Researcher: The site on this PilZ domain-containing protein mixes exposed hydrophobic side chains with acidic and basic ones. How does an antibody cover the greasy parts while compensating polar groups for the water they lose?

The target is: MDERRDKARHRVLKAGTIEFGGGAIDCTVRNLSDTGAALDVTSPVGIPEHFTLFVQADGTHLSCTVIWRKEKRIGVRFG

The starting Fv is: VH: EVQLVQSGAEVKKPGSSVKVSCKASGGTFRKNFISWVRQAPGQGLEWMGVIFVATGATDYAQKFQGRVTITADESTSTAYMELSSLRSEDTAVYYCARAPASYDPTVLDYWGQGTLVTVSS VL: NFMLTQPHSVSESPGKTVTISCTRSSGSIGSKNVQWYQQRPGSAPTTVIYRGSNRPSGVPDRFSGSIDSSSNSASLTISGLKTEDEADYYCQSSDDDTDFAVFGGGTKLTVL

Computed backbone of the complex, before any changes:
């Protein structure tokens, strides 16, 4: 079992887009680190377990795997 | 052309609340951050908080945490800032300002005209 | 977490050049993390420089922004000064990973 590296999470508020073959959903990127993020969404319904996150200000695309889901927030790891 | 038009001046008593509106036009409202910045008489600019319109996600300066609420209504293209438990030191001009989603939320490109809120007995 | 320090006032004659400094107290000033706002008396602020050195459309090229990492400071330079440039000028920055805006104390520019 891979031990999670200790990475400082930064409280951020960045515009993001959850991109997948069936659509795109606006999100807000929070608690960003090298290994993962929390994403605020209006609803988690219809968001697949795997997707690409586009971070608009950075111009970056990140492969994401969902770790957990809450009513208006999902946790992802990159990769 | 992007414009931010704010509600008119208000006079409030200590302990009450104020809700200032900021109506946006001339651009895509959903894909923007709206920040609120205030300026006390003769003083500099002070950041209060921000909302990302598309998700409703907010963040607030610690000084205002618990007293400020920022909201947005996409159907009217209007953001709101509500400040509660008003004190005389809350007398200020309150500005809304926009940051497009393509920048970090602190890159403010358009400003509202300001709303004077006076807190006095 | 950090402060931005500006001179309280500067003055210069029409046609001349003025530079307004903005010094960050702790942590490195990022070359893309500084905005400058102009506020004429009785008016809302307007953006004259963003992300260190960029001008919004409609801002004259006599306004320029620069970063000096060795002094941990940003500068707003206004050349060919005009009486209409008389205003308060605020620098503003943040850390790369935060959404908290920090403003400098403002500089009153007088054009005599």
């Amino acid at each position: 079992m891979d031990e999670r590296r200790d990475k400082a999470r930064h409280r951020v508020l960045k515009a993001g887009t959850i991109e997948f073959g069936g659509g795109a959903i606006d999100c807000t990127v929070r608690n960003l680190s090298d290994t993962g993020a929390a994403l605020d969404v209006t609803s988690p319904v219809g968001i697949p377990e795997h997707f690409t996150l586009f971070v608009q200000a950075d111009g970056t695309h990140l492969s994401c795997t969902v770790i957990w889901r809450k009513e208006k927030r999902i946790g992802v790891r990159f990769g | 052309e992007v414009q931010l038009v704010q509600s008119g001046a208000e006079v409030k008593k200590p302990g009450s609340s104020v809700k200032v509106s900021c109506k946006a036009s001339g651009g895509t409202f959903r894909k923007n951050f709206i920040s609120w910045v205030r300026q006390a008489p003769g003083q500099g600019l002070e950041w209060m908080g921000v909302i990302f319109v598309a998700t409703g996600a907010t963040d607030y300066a610690q000084k205002f945490q618990g007293r400020v609420t920022i909201t947005a209504d996409e159907s009217t293209s209007t953001a709101y800032m509500e400040l509660s438990s008003l004190r005389s030191e809350d007398t200020a001009v309150y500005y809304c300002a926009r940051a497009p989603a393509s920048y970090d939320p602190t890159v403010l490109d358009y400003w509202g005209q300001g709303t004077l809120v006076t807190v006095s007995s | 977490n950090f402060m931005l320090t500006q001179p309280h006032s500067v003055s210069e004659s029409p046609g001349k050049t003025v530079t307004i400094s903005c010094t960050r107290s702790s942590g490195s000033i990022g070359s893309k993390n500084v905005q400058w706002y102009q506020q004429r008396p009785g008016s809302a602020p307007t953006t004259v420089i963003y992300r260190g050195s960029n001008r919004p459309s409609g801002v004259p090229d006599r306004f320029s922004g620069s970063i000096d990492s060795s002094s941990n400071s940003a500068s707003l330079t206004i050349s060919g000064l005009k009486t209409e440039d008389e205003a308060d000028y605020y620098c503003q920055s943040s850390d790369d990973d935060t959404d908290f805006a920090v403003f400098g104390g403002g500089t009153k520019l007088t054009v005599l």

Modeller: All structures and effects here are computed predictions for the interface, with nothing measured. Numbering runs sequentially along each chain. Initially, heavy-chain F33, V50 and F52 cover the target's L13 to A15, where a loop enters a strand. Heavy-chain A54, T55 and A57 lie along the target strand from D26 to T28. Heavy-chain R30 and K31 form salt bridges with target D26, as heavy-chain D59 does with target R11, while light-chain CDR-L3 meets target H10 and L13.

Researcher: What does heavy-chain D59Q do?

Modeller: It ranks about the same, so the starting design remains the parent, the best so far. Neutralising this CDR-H2 residue trades the salt bridge to target R11 for packing against target L13. The pose shifts, with heavy-chain A57 reaching target D40 and light-chain D97 leaving target H10. Gains and losses may cancel.

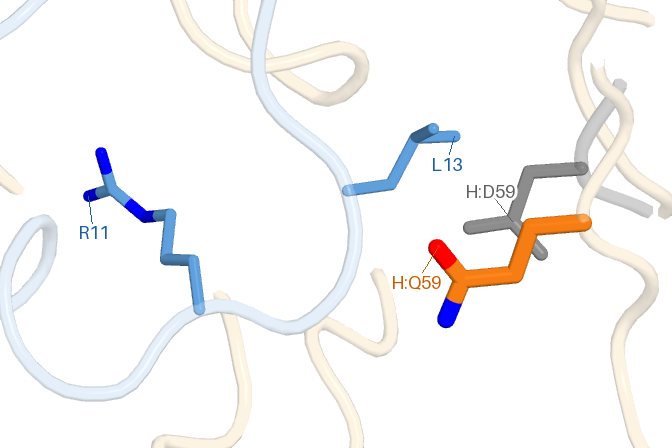
Heavy-chain D59Q beside target R11 and L13, with the old side chain gray, the new one orange and target residues blue. In every panel, a dashed line is a polar contact in that particular model; only those that persist from model to model count as bonds in the text.

Researcher: And heavy-chain T55Y with light-chain D97S?

Modeller: The pair ranks far worse. In the parent, heavy-chain T55 rests against target D26 and C27 and hydrogen-bonds to T28, while light-chain D97 meets target H10. The variant cannot be placed reliably. Tyrosine may be too bulky beside the strand, but either replacement could be responsible.

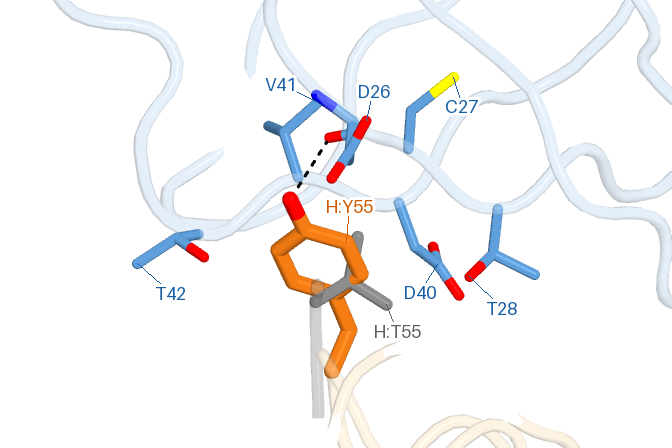
Heavy-chain T55Y with target D26 to T28 and D40 to T42.

Researcher: How does heavy-chain F52P fare?

Modeller: It is expected to hurt badly. The phenylalanine in CDR-H2 lies against target A15, and with proline no dependable binding geometry emerges. Losing the aromatic face probably matters, and proline may also distort the backbone.

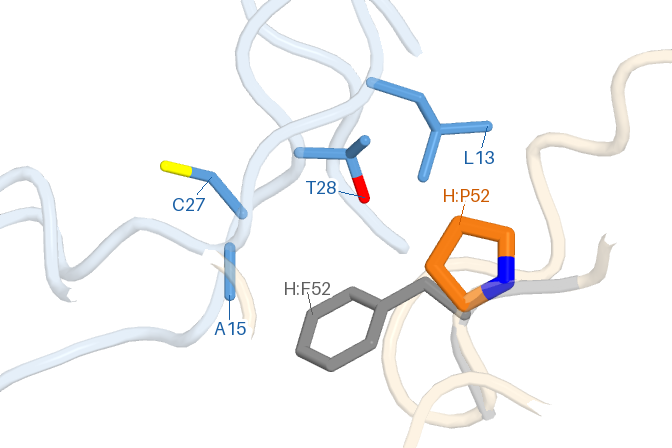
Heavy-chain F52P laid onto the parent's pose, with target L13, A15, C27 and T28.

Researcher: What about heavy-chain A57S?

Modeller: This ranks better and becomes the parent. Alanine only packs against target T28, whereas serine both packs and hydrogen-bonds with target T28 and D40. A small hydroxyl seems to suit these polar strand residues, even though heavy-chain T58 loses its backbone hydrogen bond to target R30 and light-chain D97 loses its packing against target H10.

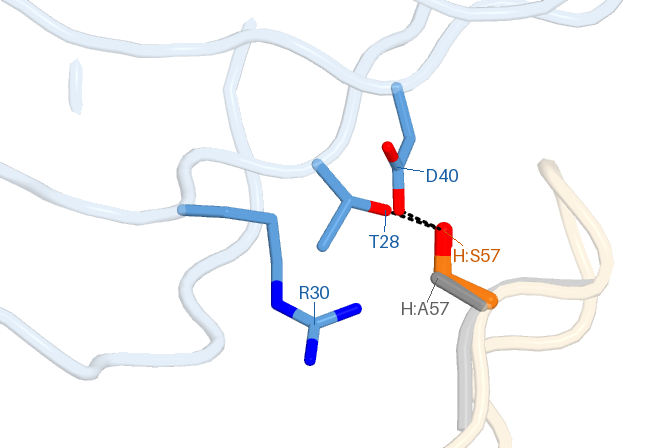
Heavy-chain A57S with target T28, R30 and D40.

Researcher: And heavy-chain S57H?

Modeller: It underperforms severely in silico. Serine's hydrogen bonds to target T28 and D40 give way to an uncertain placement of the antibody. Histidine can hydrogen-bond too, so its size is the likelier problem.

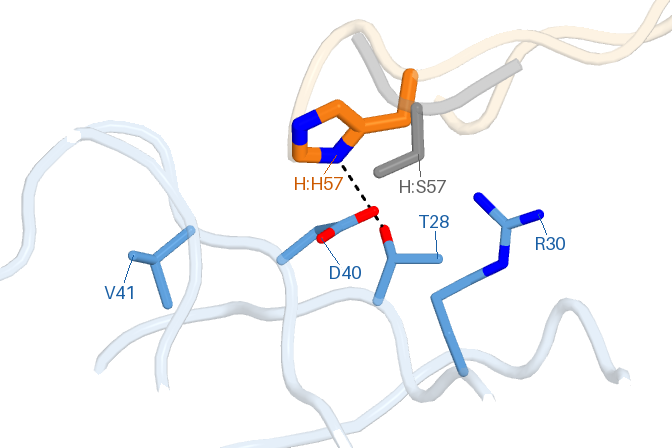
Heavy-chain S57H with target T28, R30, D40 and V41.

Researcher: What happens with heavy-chain V50F and light-chain D96V?

Modeller: This round ranks worse. Heavy-chain V50 only grazes target L13 in this parent, and phenylalanine packs against it. Light-chain position 96 exchanges a faint contact with target R9 for one with R11, and heavy-chain T58 regains its bond to target R30. These contacts do not explain the decline, and neither replacement is isolated.

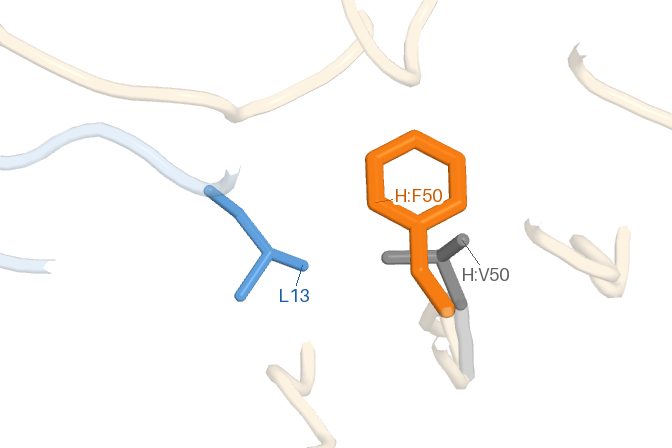
Heavy-chain V50F beside target L13.

Researcher: How about heavy-chain T58W?

Modeller: The ranking hardly moves, and the parent stays. Threonine and tryptophan alike just brush target L13 and R30. The bond seen earlier at this position uses the backbone, which suggests the side chain matters little.

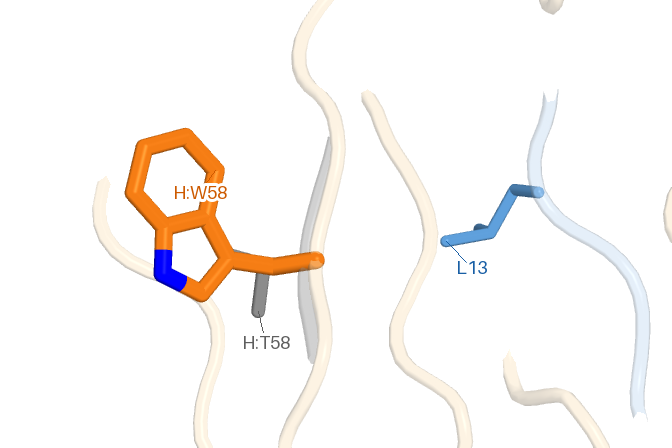
Heavy-chain T58W beside target L13.

Researcher: And light-chain T98V?

Modeller: It ranks level with the parent and is not kept. A hydrogen bond between the backbones of this CDR-L3 residue and target R11 fades to a slight touch, while heavy-chain V50 settles against target L13, perhaps compensating.

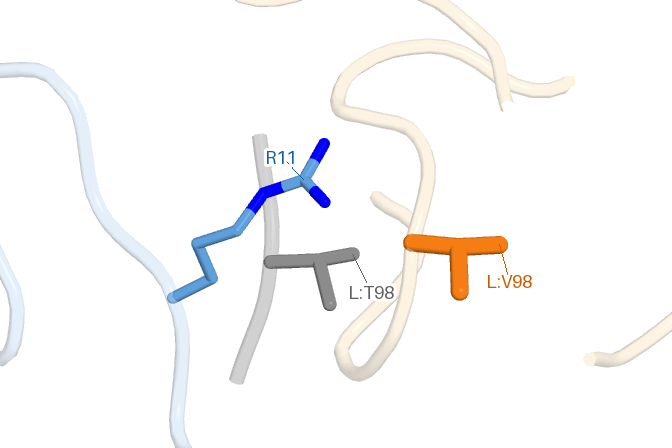
Light-chain T98V near target R11, with the parent laid onto the new pose.

Researcher: What does heavy-chain K31E do?

Modeller: It is expected to hurt. The CDR-H1 lysine forms a salt bridge with target D26, but glutamate finds no lasting partner. Reversing the charge removes an attraction and plausibly adds repulsion from that aspartate.

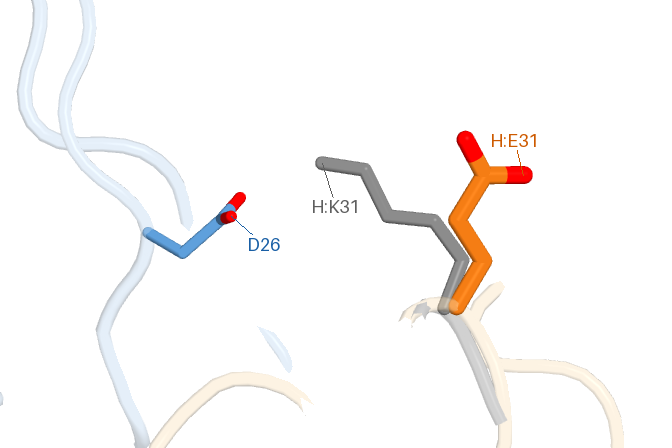
Heavy-chain K31E beside target D26.

Researcher: And heavy-chain S57R together with heavy-chain D59E?

Modeller: Together they rank far worse. The parent's serine bonds to target T28 and D40, and its aspartate pairs with target R11 and R30. The variant has no trustworthy pose. Both side chains grow longer, which may crowd this polar patch, though their effects cannot be separated.

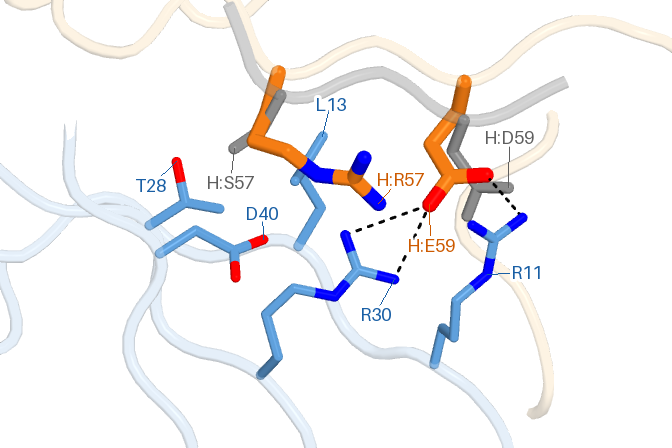
Heavy-chain S57R and D59E with target R11, L13, T28, R30 and D40.

Researcher: What about heavy-chain F52I with light-chain T98W?

Modeller: That combination greatly underperforms in silico. It alters the residues that cover target A15 and bond to the backbone of target R11, respectively, and the resulting complex is too uncertain to read. Branched isoleucine may substitute poorly for a flat ring, but the tryptophan could also contribute.

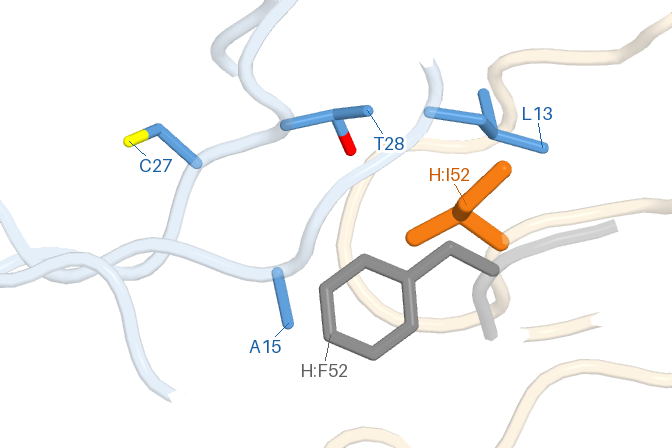
Heavy-chain F52I with target L13, A15, C27 and T28.

Researcher: How does heavy-chain S57N compare?

Modeller: It ranks far worse. Serine fits against target T28 and D40, while asparagine yields no reliable arrangement. Taken with histidine, this suggests that even a modestly larger polar group exceeds the available room.

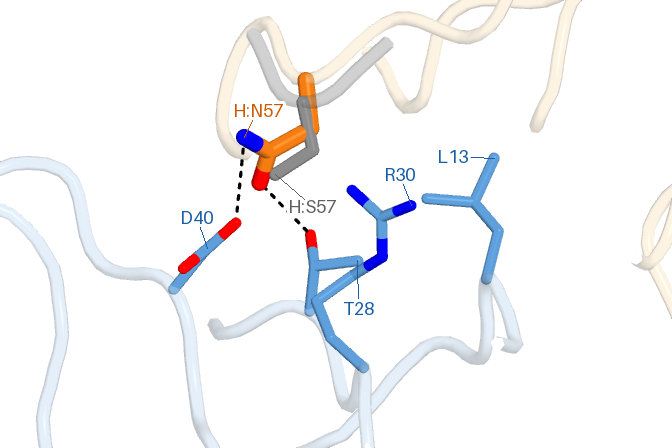
Heavy-chain S57N with target L13, T28, R30 and D40.

Researcher: And heavy-chain D104E?

Modeller: It is expected to make little difference, so aspartate stays. This CDR-H3 residue skims target K14 and A57 in the parent. The longer glutamate approaches the like charge of target D58, in a helix, apparently at little cost.

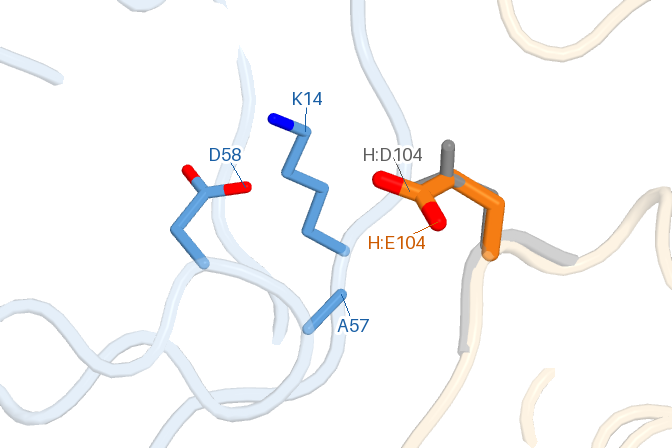
Heavy-chain D104E with target K14, A57 and D58.

Researcher: What happens with heavy-chain F52R?

Modeller: The design ranks far worse. Instead of covering target A15, arginine hydrogen-bonds to target N31 in a different pose. A long, charged side chain seems ill suited to the small hydrophobic surface of that alanine.

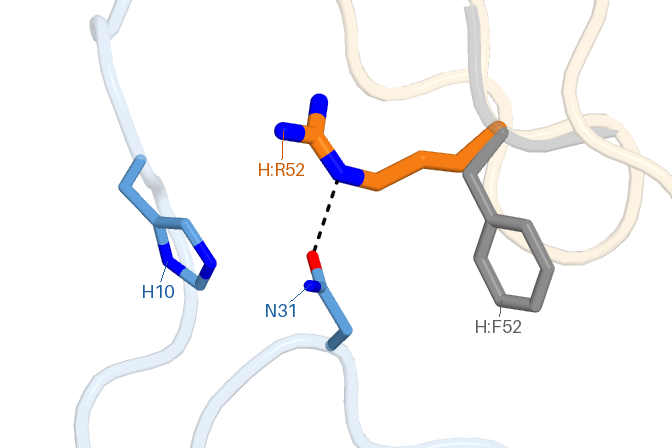
Heavy-chain F52R with target H10 and N31, the parent laid onto the new pose.

Researcher: And heavy-chain F52H?

Modeller: It outperforms the parent by a wide margin in silico and is carried forward. Histidine keeps the packing against target A15 and adds both packing and a hydrogen bond with target T28. Heavy-chain T55 also reaches target D40. The likely advantage is a flat ring that covers alanine while offering a nitrogen to the neighbouring threonine.

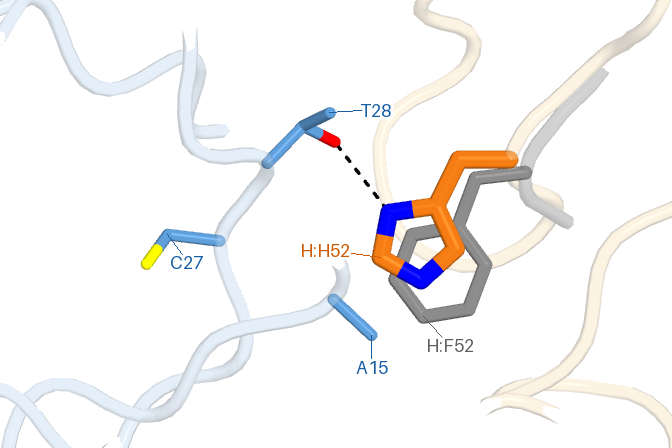
Heavy-chain F52H with target A15, C27 and T28.

Researcher: What about heavy-chain R30A with light-chain D97Y?

Modeller: The pair underperforms in silico. Alanine gives up the arginine's salt bridge to target D26 and holds no contact. Tyrosine packs against target H10, where aspartate only skims H10 and R11, and heavy-chain D59 regains a bridge to target R11. The loss at target D26 may dominate, echoing heavy-chain K31E, but this round does not isolate it.

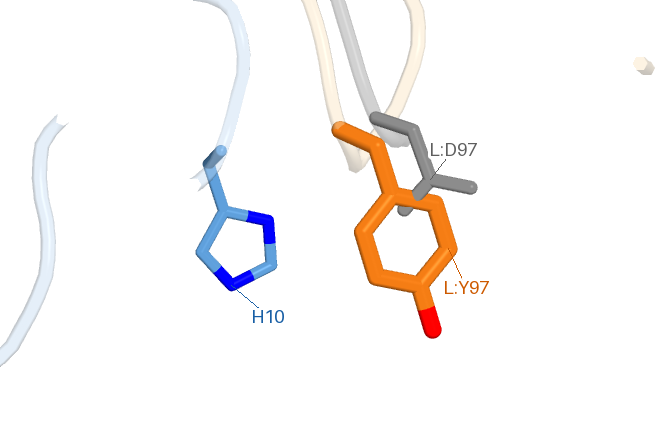
Light-chain D97Y beside target H10.

Researcher: And heavy-chain Y103R with light-chain F100R?

Modeller: They are expected to help, and both enter the parent. Heavy-chain position 103 grazes target A57 before and after. Light-chain F100 has no stable contact, and its arginine replacement sits near the like charge of target R11, so the direct contacts do not explain the gain. Elsewhere, heavy-chain D59 and D104 gain salt bridges to target R11 and K14, respectively, although heavy-chain D104 nears target D58 and heavy-chain K31 loses its bridge to target D26. The benefit may be indirect, and neither replacement can be credited alone.

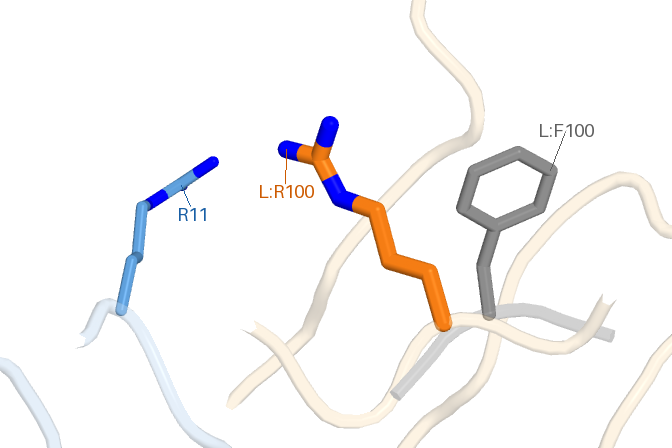
Light-chain F100R beside target R11.

Researcher: How do heavy-chain H52L and S102D fare?

Modeller: They rank far worse. Leucine packs against target A15 and T28 but cannot make histidine's hydrogen bond. Heavy-chain position 102 stays in marginal contact with target Q56 and A57. Heavy-chain F33 leaves target A15, and heavy-chain S57 loses its bond to target R30 and packing against D40. New contacts from heavy-chain T55 to target D26 and heavy-chain S57 to target T28 apparently fall short. Losing histidine is the likelier cause, though the added acid may contribute.

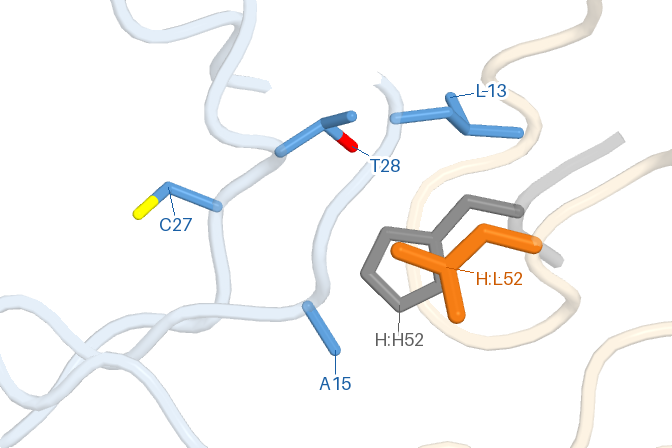
Heavy-chain H52L with target L13, A15, C27 and T28.

Researcher: Which design is best overall?

Modeller: The one carrying heavy-chain F52H, A57S and Y103R with light-chain F100R. It ranks far better than the start, and its interface is confidently predicted.

Its sequence is: VH: EVQLVQSGAEVKKPGSSVKVSCKASGGTFRKNFISWVRQAPGQGLEWMGVIHVATGSTDYAQKFQGRVTITADESTSTAYMELSSLRSEDTAVYYCARAPASRDPTVLDYWGQGTLVTVSS VL: NFMLTQPHSVSESPGKTVTISCTRSSGSIGSKNVQWYQQRPGSAPTTVIYRGSNRPSGVPDRFSGSIDSSSNSASLTISGLKTEDEADYYCQSSDDDTDRAVFGGGTKLTVL

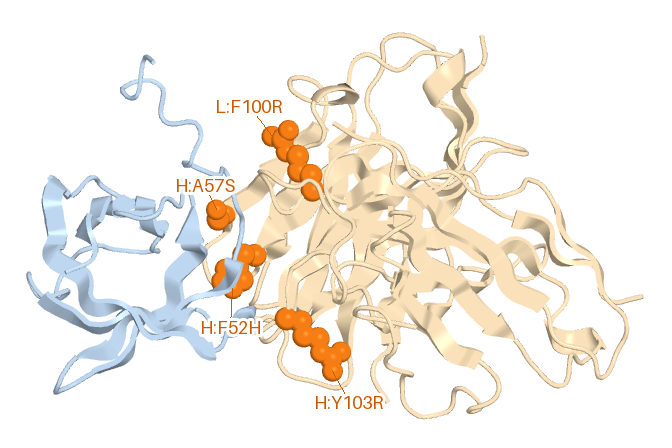
The whole final complex, with the target pale blue, the binder pale orange and side chains that differ from the start as orange spheres.

Researcher: So what does this target want from a binder?

Modeller: The predictions favor a CDR-H2 fitted closely to the target's strands. Heavy-chain position 52 does best with histidine, a flat ring that covers target A15 and hydrogen-bonds to T28. Heavy-chain position 57 does best with serine, a very small hydroxyl-bearing residue beside target T28, R30 and D40. Heavy-chain T55 also bonds to target T28, while heavy-chain F33, V50 and P105 give target L13 hydrophobic cover.

Around that core, the favored design matches charges: a basic heavy-chain CDR-H1 faces target D26, heavy-chain D59 faces target R11, and heavy-chain D104 and light-chain D99 face target K14. The arginines at heavy-chain 103 and light-chain 100 are supported only as a pair. Heavy-chain 58, 59 and 104 and light-chain 98 each tolerate a replacement without gain. The predictions argue against anything larger than serine at heavy-chain 57, giving up the aromatic ring at heavy-chain 52, or placing an acid opposite target D26.